Designing a nanobody against a Zoogloea phage tail assembly protein

The target, a Zoogloea phage tail assembly protein or possibly one domain of it: MTATTNTTAGKAGSLTTVELDHPITRGETEIRSVQIRKPKAGDLRGVSLSDLFDMKADTVMAVLPRVSTPTLAPHEINQLEVADLFKFSVRLVAVLLPAEAQQEVTQLGLN

The starting nanobody, numbered sequentially rather than by an antibody scheme: DVQLVESGGGLVQPGGSLRLSCAASESFFRSPFLAWYRQGPGEQRELVAVIFSESNALYADSVKGRFTISRDNAKNMVYLLMSNLRPEDTAVYYCNRLSASPWGQGTQVTVSS

This is the structural model for those sequences.
Amino acid sequence: MTATTNTTAGKAGSLTTVELDHPITRGETEIRSVQIRKPKAGDLRGVSLSDLFDMKADTVMAVLPRVSTPTLAPHEINQLEVADLFKFSVRLVAVLLPAEAQQEVTQLGLN
Amino acid sequence: DVQLVESGGGLVQPGGSLRLSCAASESFFRSPFLAWYRQGPGEQRELVAVIFSESNALYADSVKGRFTISRDNAKNMVYLLMSNLRPEDTAVYYCNRLSASPWGQGTQVTVSS
Repeated sequence: MTATTNTTAGKAGSLTTVELDHPITRGETEIRSVQIRKPKAGDLRGVSLSDLFDMKADTVMAVLPRVSTPTLAPHEINQLEVADLFKFSVRLVAVLLPAEAQQEVTQLGLN
Repeated sequence: DVQLVESGGGLVQPGGSLRLSCAASESFFRSPFLAWYRQGPGEQRELVAVIFSESNALYADSVKGRFTISRDNAKNMVYLLMSNLRPEDTAVYYCNRLSASPWGQGTQVTVSS
């Protein structure tokens, strides 16, 4: 698997990548960037799709550990600044769209 | 049943403002991503703005700072406030969910001196 170098001037993260304004500290390292994969049906068990599409904080926080890389722990998610949590919320809903809609959103950029 | 109805277009001078409205059915409005598109003469339809919450939106570079998308969940309405209009903003404007069919009739905006 080839490493990807992101060189982006003035752009927010991608559809599947959240760049944190406030990095998460893990011992001697920092997580500055988190990838969000497309959820499968199993990843959404026990959560309301209506609440997910409304970006309800509890629902987003429940799904995040299931689809994040690196996997975010509940205590790390609980300490996120609200602005960073919102970035995750947008990605979770966006990746559920049909591929054409995802391409349209990506062309506009994400913050 | 009509899923959406666009309105508010018209003839305006350069630098002017218009507010477009989109009335949508309740089921249509449940979509997390509602959008405005436009299609100029002889052009392909292009995405202009998308809103995914009452306070969060994305815009095409050509309209940033001039257009504002908003939604009123209580009234099932989506709006596009257009300011500092330019002749190149002349188009039929459509609201829809992202990449969805079918399309409404749209509302014509003509910016001409």

All the structures and binding effects described here are computed predictions, and none has been measured.

1. What does p.Pro32Leu/p.Phe33Tyr/p.Ser99Arg do to the starting nanobody? Predicted binding is greatly improved, and this candidate becomes the incumbent, the best design so far. In CDR3, Ser99 hydrogen-bonds to target Glu104 and the backbone of target Ala101, whereas the positively charged Arg99 forms a salt bridge with Glu104 and lies against target Glu100. In CDR1, Leu32 keeps proline's contact with target Phe53, while Tyr33 stays on target Leu97 and exchanges Val93 and Ala94 for Phe53 and Pro98. The charge pairing probably helps, but the pose also shifts, and no single mutation can take the credit.

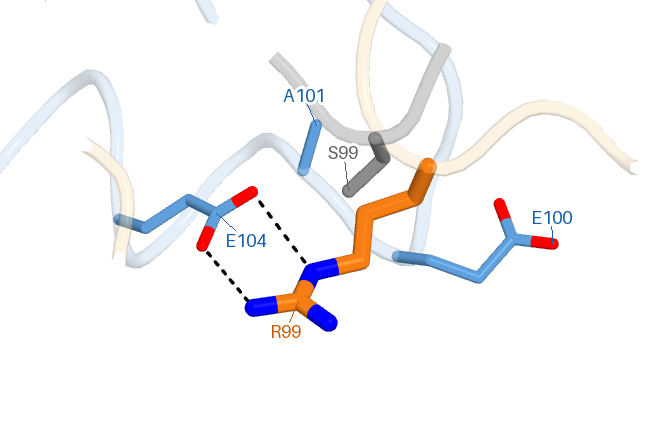
The p.Ser99Arg site with target Glu100, Ala101 and Glu104, showing the old side chain in gray, the new one in orange and target residues in blue. Each close-up shows one of several predicted models, with close polar atoms joined by dashes; the discussion ignores those that don't recur across predictions.

2. How does p.Phe52Met/p.Ser55His/p.Leu98Arg compare with the incumbent? Predicted binding is reduced, so the incumbent stays. In CDR2, Phe52 rests on target Phe53 and Val93; methionine keeps Val93 but swaps Phe53 for Val105. His55, like the serine before it, only grazes target Asp54. In CDR3, Leu98 sits against target Leu97, Ala101 and Val105, while arginine leaves that nonpolar patch and merely brushes Glu100. Lost hydrophobic packing at either 52 or 98 could be responsible.

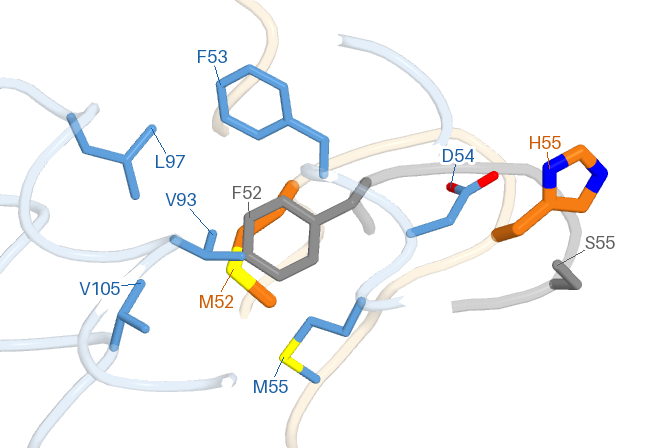
The p.Phe52Met and p.Ser55His sites with target Phe53, Asp54, Met55, Val93, Leu97 and Val105.

3. What happens with p.Phe52Leu alone? It leaves predicted binding sharply reduced and is discarded. Leucine still touches target Val93 but loses target Phe53, and the nanobody's contacts around target Asn111 rearrange. Both side chains are hydrophobic, so the size and flat shape of the phenyl ring seem to matter here.

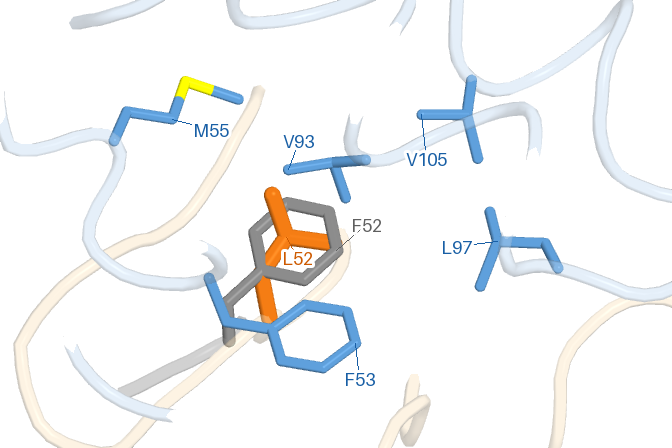
The p.Phe52Leu site with target Phe53, Met55, Val93, Leu97 and Val105.

4. What is the effect of p.Arg99Ala in CDR3? Predicted binding is greatly reduced, and the incumbent keeps Arg99. The candidate has no reliable pose, so its contacts cannot be described. A methyl group can neither form the salt bridge with target Glu104 nor extend along target Glu100, which suggests that arginine helps anchor the complex.

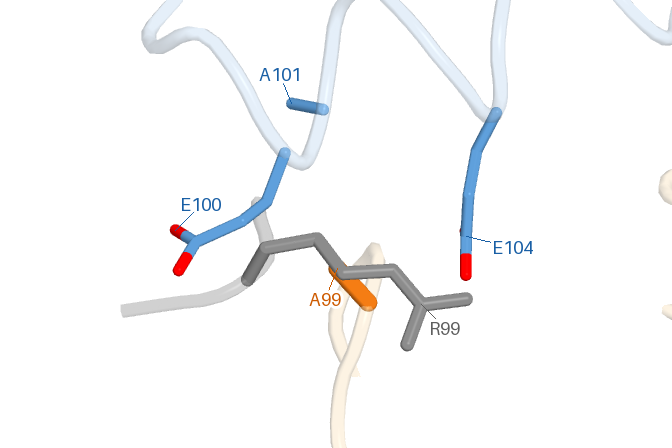
The p.Arg99Ala site with target Glu100, Ala101 and Glu104.

5. How does p.Phe29Ile, in CDR1, fare? Predicted binding is improved, and Ile29 joins the incumbent. Neither phenylalanine nor isoleucine touches the target consistently, so the contacts do not explain the gain. An indirect effect on the loop's shape is possible.

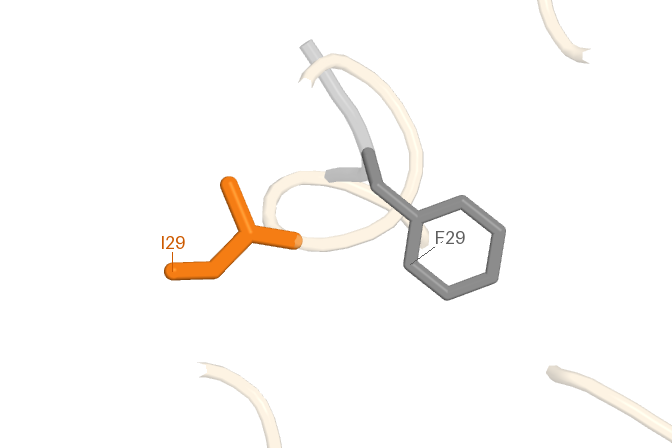
The p.Phe29Ile site, with no target residue near enough to be drawn.

6. What follows from p.Ser53Gly in CDR2? With glycine, predicted binding is reduced, and serine is retained. The nanobody's Ser53 hydrogen-bonds to the helical target residues Ser50 and Asp54, and its backbone also bonds to Asp54. Glycine makes only glancing contact with target Phe53 and Asp54. The nanobody's Phe52 picks up target Met55 and Val105, but that apparently cannot replace the polar attachment.

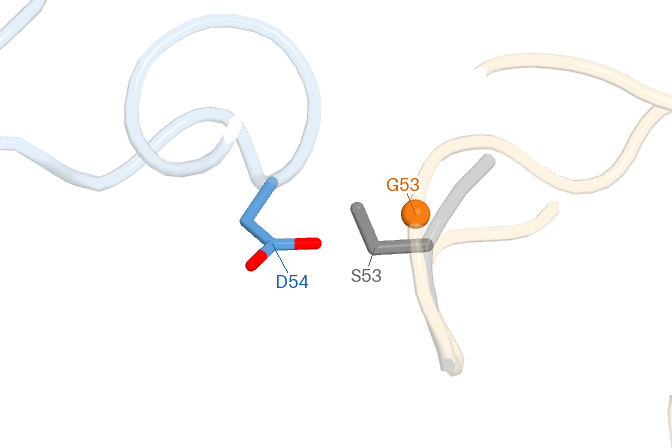
The p.Ser53Gly site with target Asp54, the old binder laid onto the new pose.

7. Where does p.Leu32Gln/p.Phe52Tyr/p.Leu58Ile leave the design? Its predicted binding is strongly reduced, and the incumbent stands. No dependable pose emerges. In the incumbent, Leu32 and Phe52 both touch target Phe53, and Leu58 in CDR2 lies on target Leu108 and Gly109. The mutations bring polar groups to the first patch and a different branching pattern to the second. Any of these might disturb the packing, and this candidate cannot separate them.

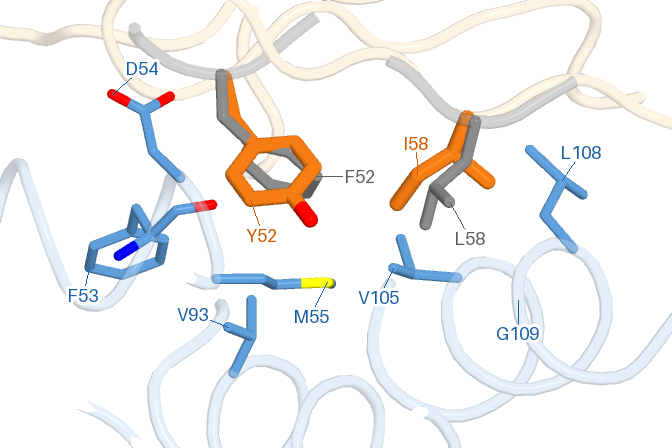
The p.Leu58Ile and p.Phe52Tyr sites, laid onto the earlier design's pose, with target Phe53, Asp54, Met55, Val93, Val105, Leu108 and Gly109.

8. What does p.Tyr59Ser do in CDR2? Predicted binding is reduced, so the mutation is dropped. Tyr59 only skims target Leu108 and Asn111, and serine keeps just the faint contact with Leu108. So small a difference hardly explains the result, although the ring may help support the nanobody's own structure.

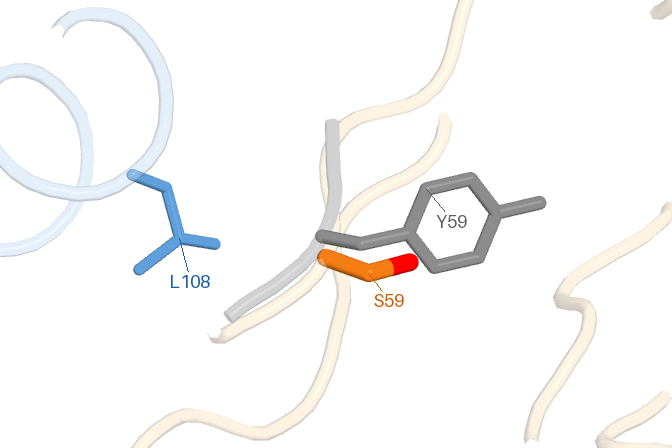
The p.Tyr59Ser site with target Leu108.

9. How does the neighboring mutation p.Leu58Tyr perform? The result is much reduced predicted binding, and Leu58 stays. Tyrosine lies on target Leu108 and Gly109 just as leucine does, and the nanobody's Phe52 even gains target Val105. The contacts therefore offer no clear cause. Perhaps a rigid ring matches this helix surface less well than leucine.

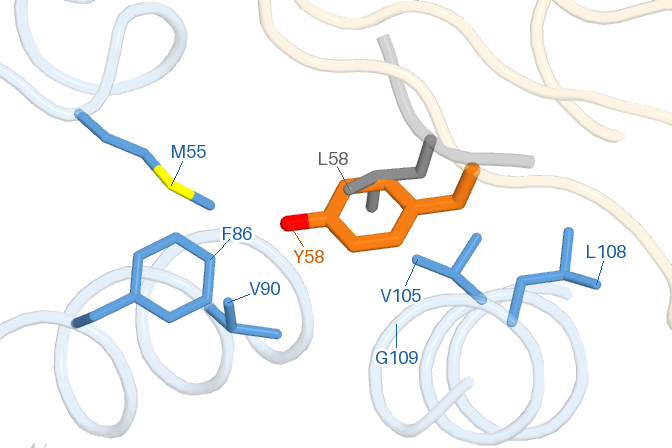
The p.Leu58Tyr site with target Met55, Phe86, Val90, Val105, Leu108 and Gly109.

10. What comes of p.Leu32Ile/p.Asn56Leu/p.Tyr59Trp? Predicted binding is reduced, and none of these is carried forward. Ile32 keeps the contact with target Phe53. In CDR2, Leu56 still touches target Asp54 and Met55 but cannot make asparagine's hydrogen bond to the backbone of target Phe53. Trp59 gains packing on target Leu110 and Asn111 and a backbone-to-backbone hydrogen bond with target Gly109. The lost bond at 56 may contribute, though it is not tested alone; added contacts evidently do not guarantee a better prediction.

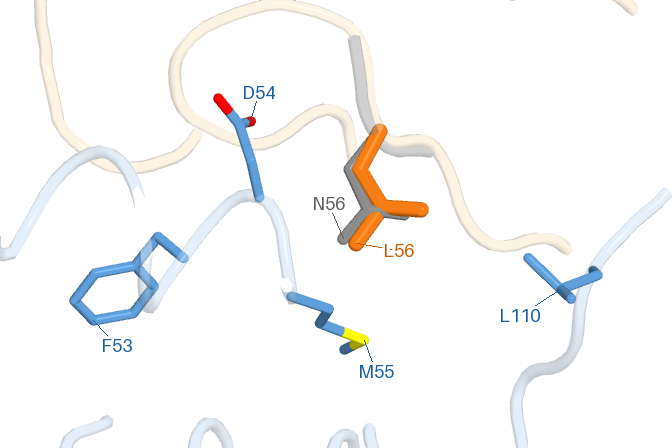
The p.Asn56Leu site with target Phe53, Asp54, Met55 and Leu110.

11. What is the outcome of p.Leu98Phe in CDR3? Predicted binding is heavily reduced, leaving the incumbent in place. Leucine fits among target Leu97, Ala101 and Val105, whereas the phenylalanine candidate finds no trustworthy pose. The site is nonpolar, but it may lack room for a wider, stiffer side chain.

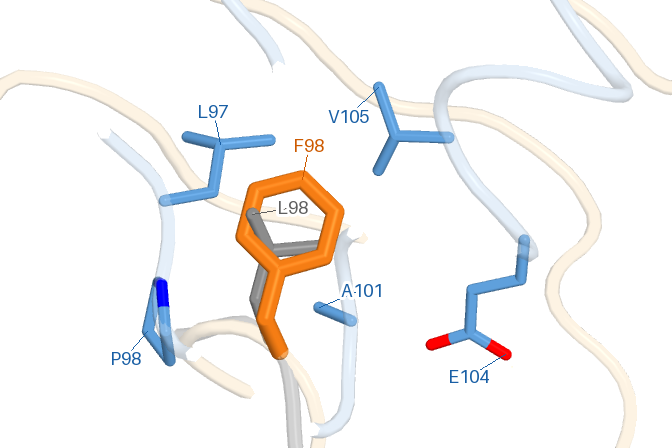
The p.Leu98Phe site, laid onto the earlier design's pose, with target Leu97, Pro98, Ala101, Glu104 and Val105.

12. How does the nanobody respond to p.Ser53Asp? Here predicted binding is greatly reduced, and serine remains. Aspartate holds no lasting contact with the target, so the hydrogen bonds to target Ser50 and Asp54 are gone. The nanobody's Leu32 and Phe52 also lose target Phe53. Repulsion between the new carboxylate and target Asp54 is a likely cause, and aspartate cannot donate a hydrogen bond as serine's hydroxyl can.

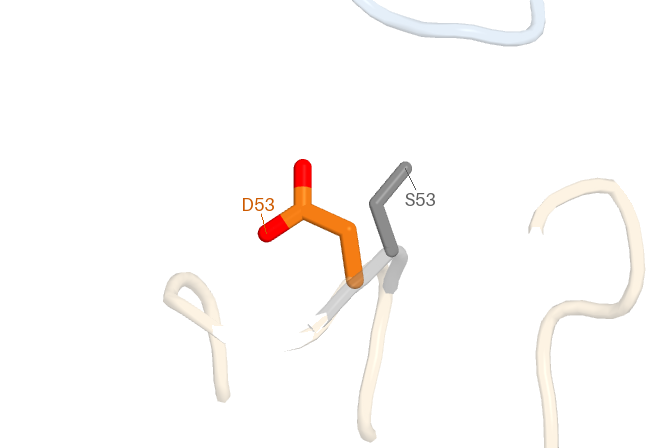
The p.Ser53Asp site, with the old binder laid onto the new pose and no target residue near enough to be drawn.

13. What does p.Asn56Arg bring to CDR2? Predicted binding is improved, and this candidate takes over as the incumbent. Arginine keeps asparagine's packing on target Asp54 and Met55, while its hydrogen bond goes to the backbone of Asp54 instead of target Phe53. Its neighbors also engage: the nanobody's Phe52 reaches target Met55, its Glu54 touches target Asp54, and its Ser55 backbone bonds to that same aspartate. A long, positive hydrogen-bond donor plausibly suits this acidic spot, although no salt bridge is modelled.

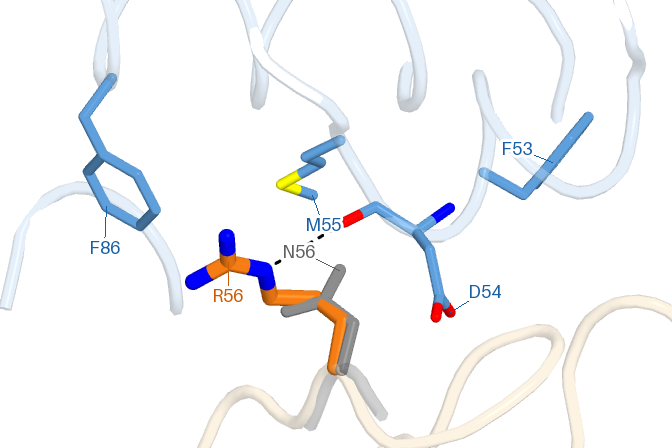
The p.Asn56Arg site with target Phe53, Asp54, Met55 and Phe86.

14. How does p.Phe52Trp measure up? Predicted binding is severely reduced, so the incumbent keeps phenylalanine. Tryptophan retains target Phe53 and Met55 and adds a hydrogen bond to the Phe53 backbone, but it loses target Val93. The pose shifts, costing the nanobody's Tyr33 its contact with target Pro98 and framework Tyr37 its packing on target Glu104. With leucine also faring badly, the site seems to need phenylalanine's particular size and shape.

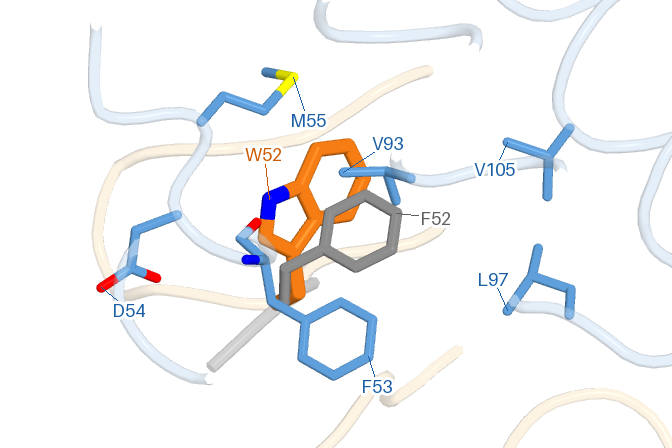
The p.Phe52Trp site with target Phe53, Asp54, Met55, Val93, Leu97 and Val105.

15. What happens with p.Arg99Val? This candidate's predicted binding is greatly reduced, and it is set aside. Arginine lies along target Glu100, Ala101 and Glu104 and pairs its charge with Glu104. Valine gives all of that up and touches only target Pro98, while the nanobody's Phe52 loses target Phe53. Together with the alanine result, this suggests that short, nonpolar side chains cannot serve this acidic helix face.

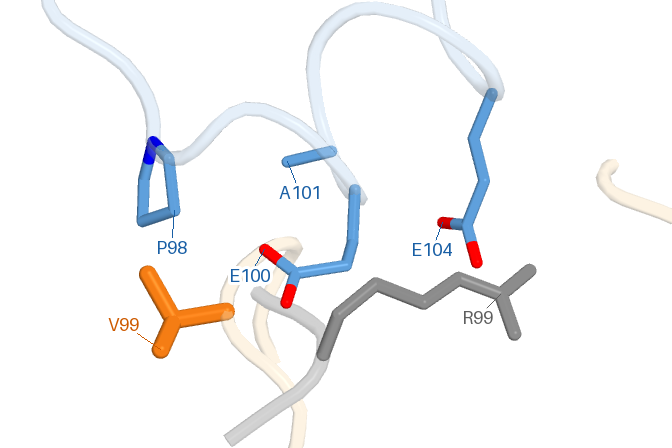
The p.Arg99Val site with target Pro98, Glu100, Ala101 and Glu104.

16. What effect does p.Tyr33Asn have in CDR1? Predicted binding is reduced by a wide margin, and Tyr33 is kept. The tyrosine spans target Phe53 and the loop residues Leu97 and Pro98, while the asparagine candidate cannot be placed with confidence. A small amide probably offers too little surface to bridge these nonpolar residues, whereas the starting phenylalanine also packs against Leu97.

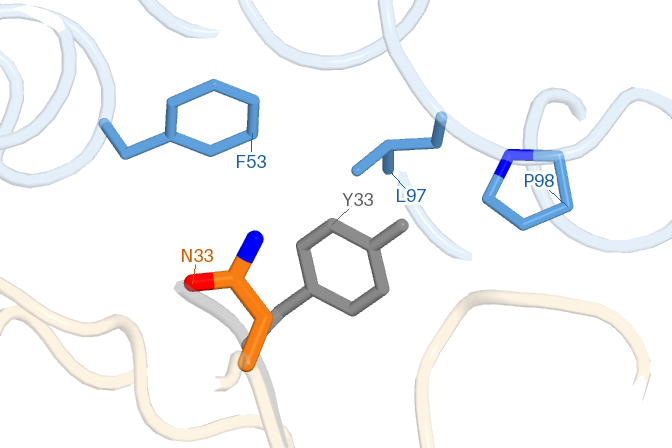
The p.Tyr33Asn site, laid onto the earlier design's pose, with target Phe53, Leu97 and Pro98.

17. How does p.Ser53Asn fare? It gives reduced predicted binding, and the incumbent is retained. Asparagine preserves the hydrogen bonds to target Ser50 and Asp54, except the one from its own backbone to Asp54. Nearby, the nanobody's Arg56 loses its bond to the Asp54 backbone, and its Leu58 loses target Gly109. The larger side chain may nudge CDR2 out of position. Considering glycine and aspartate too, this site appears to prefer a small, neutral hydrogen-bond donor.

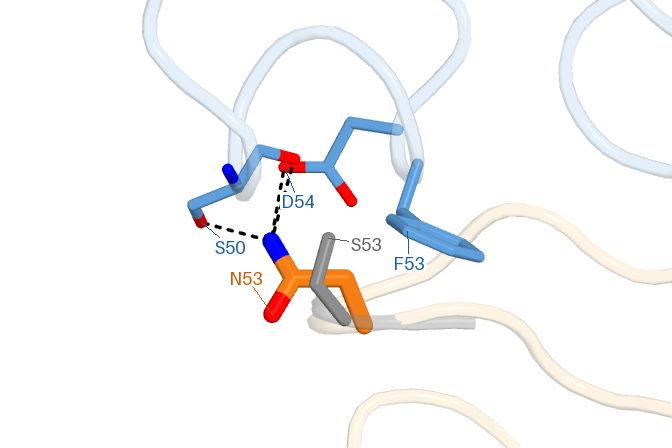
The p.Ser53Asn site with target Ser50, Phe53 and Asp54.

18. What does p.Leu58Ile do by itself? Predicted binding is markedly reduced, a large loss that leaves Leu58 in the incumbent. Leucine now touches target Phe86, Leu108 and Gly109, and isoleucine misses Gly109. The nanobody's Ser53 also stops packing on target Ser50, and its Ser55 loses the backbone bond to target Asp54. Since these side chains are isomers, shape is the likely issue, as it may be for tyrosine. This mutation could thus account for much of the loss in candidate 7.

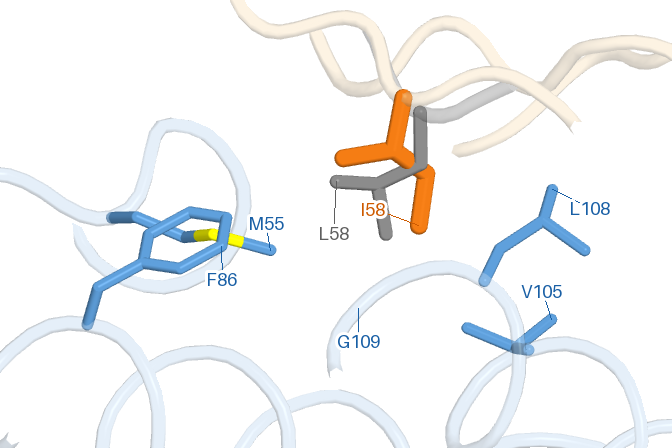
The p.Leu58Ile site with target Met55, Phe86, Val105, Leu108 and Gly109.

19. What results from p.Leu58Phe/p.Tyr59Val/p.Leu98Gly? Predicted binding is greatly reduced, and the incumbent holds. There is no credible pose to inspect. Phenylalanine puts a ring where Leu58 meets target Phe86, Leu108 and Gly109, and valine removes the ring that skims target Leu108 and Asn111. Glycine takes away the side chain resting on target Leu97, Ala101 and Val105. Each position has already proved sensitive, so the blame cannot be assigned.

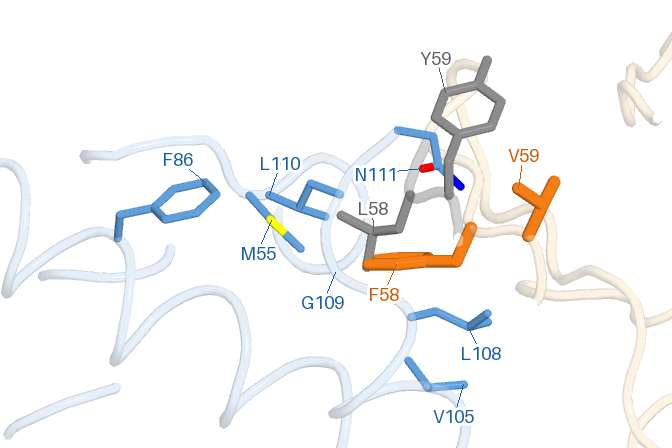
The p.Leu58Phe and p.Tyr59Val sites with target Met55, Phe86, Val105, Leu108, Gly109, Leu110 and Asn111.

The best design overall is candidate 13, which carries p.Pro32Leu/p.Phe33Tyr/p.Ser99Arg, p.Phe29Ile and p.Asn56Arg. Its interface is modelled with confidence, and its predicted binding is greatly improved over the start.

Its sequence is: DVQLVESGGGLVQPGGSLRLSCAASESFIRSLYLAWYRQGPGEQRELVAVIFSESRALYADSVKGRFTISRDNAKNMVYLLMSNLRPEDTAVYYCNRLRASPWGQGTQVTVSS

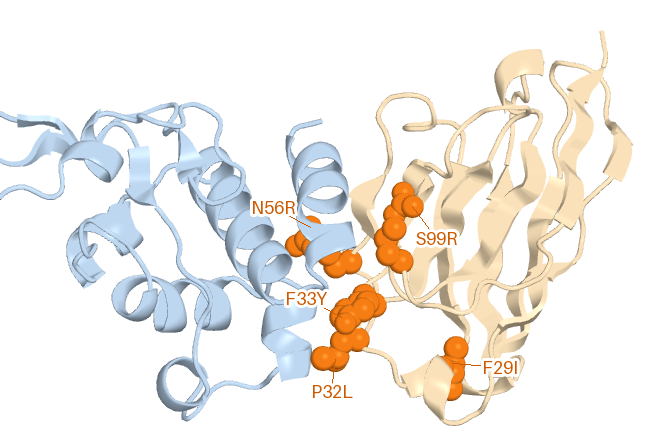
The whole final complex, with the target in pale blue, the binder in pale orange and the side chains that differ from the start as orange spheres.

For this target, the predictions favor closely fitted hydrophobic side chains flanked by polar anchors. The nanobody's Leu32, Tyr33 and Phe52 surround target Phe53, with the two rings extending to target Leu97 and Pro98 and to target Met55 and Val93, respectively. Leucine is favored at 58, against target Phe86, Leu108 and Gly109, and at 98, against target Leu97, Ala101 and Val105. Framework Tyr37 and Leu47, never varied, also meet the target helix around Glu104.

At the acidic sites, the predictions favor Arg99 for its salt bridge with target Glu104, Arg56 beside target Asp54, and a small, neutral serine at 53 bonding to target Ser50 and Asp54. They also prefer Ile29 and Tyr59, for reasons the contacts leave open. They disfavor a negative charge at 53, short nonpolar residues at 99, a small polar residue at 33, and changes of size or shape at 52, 58 and 98, even when the replacement is also hydrophobic.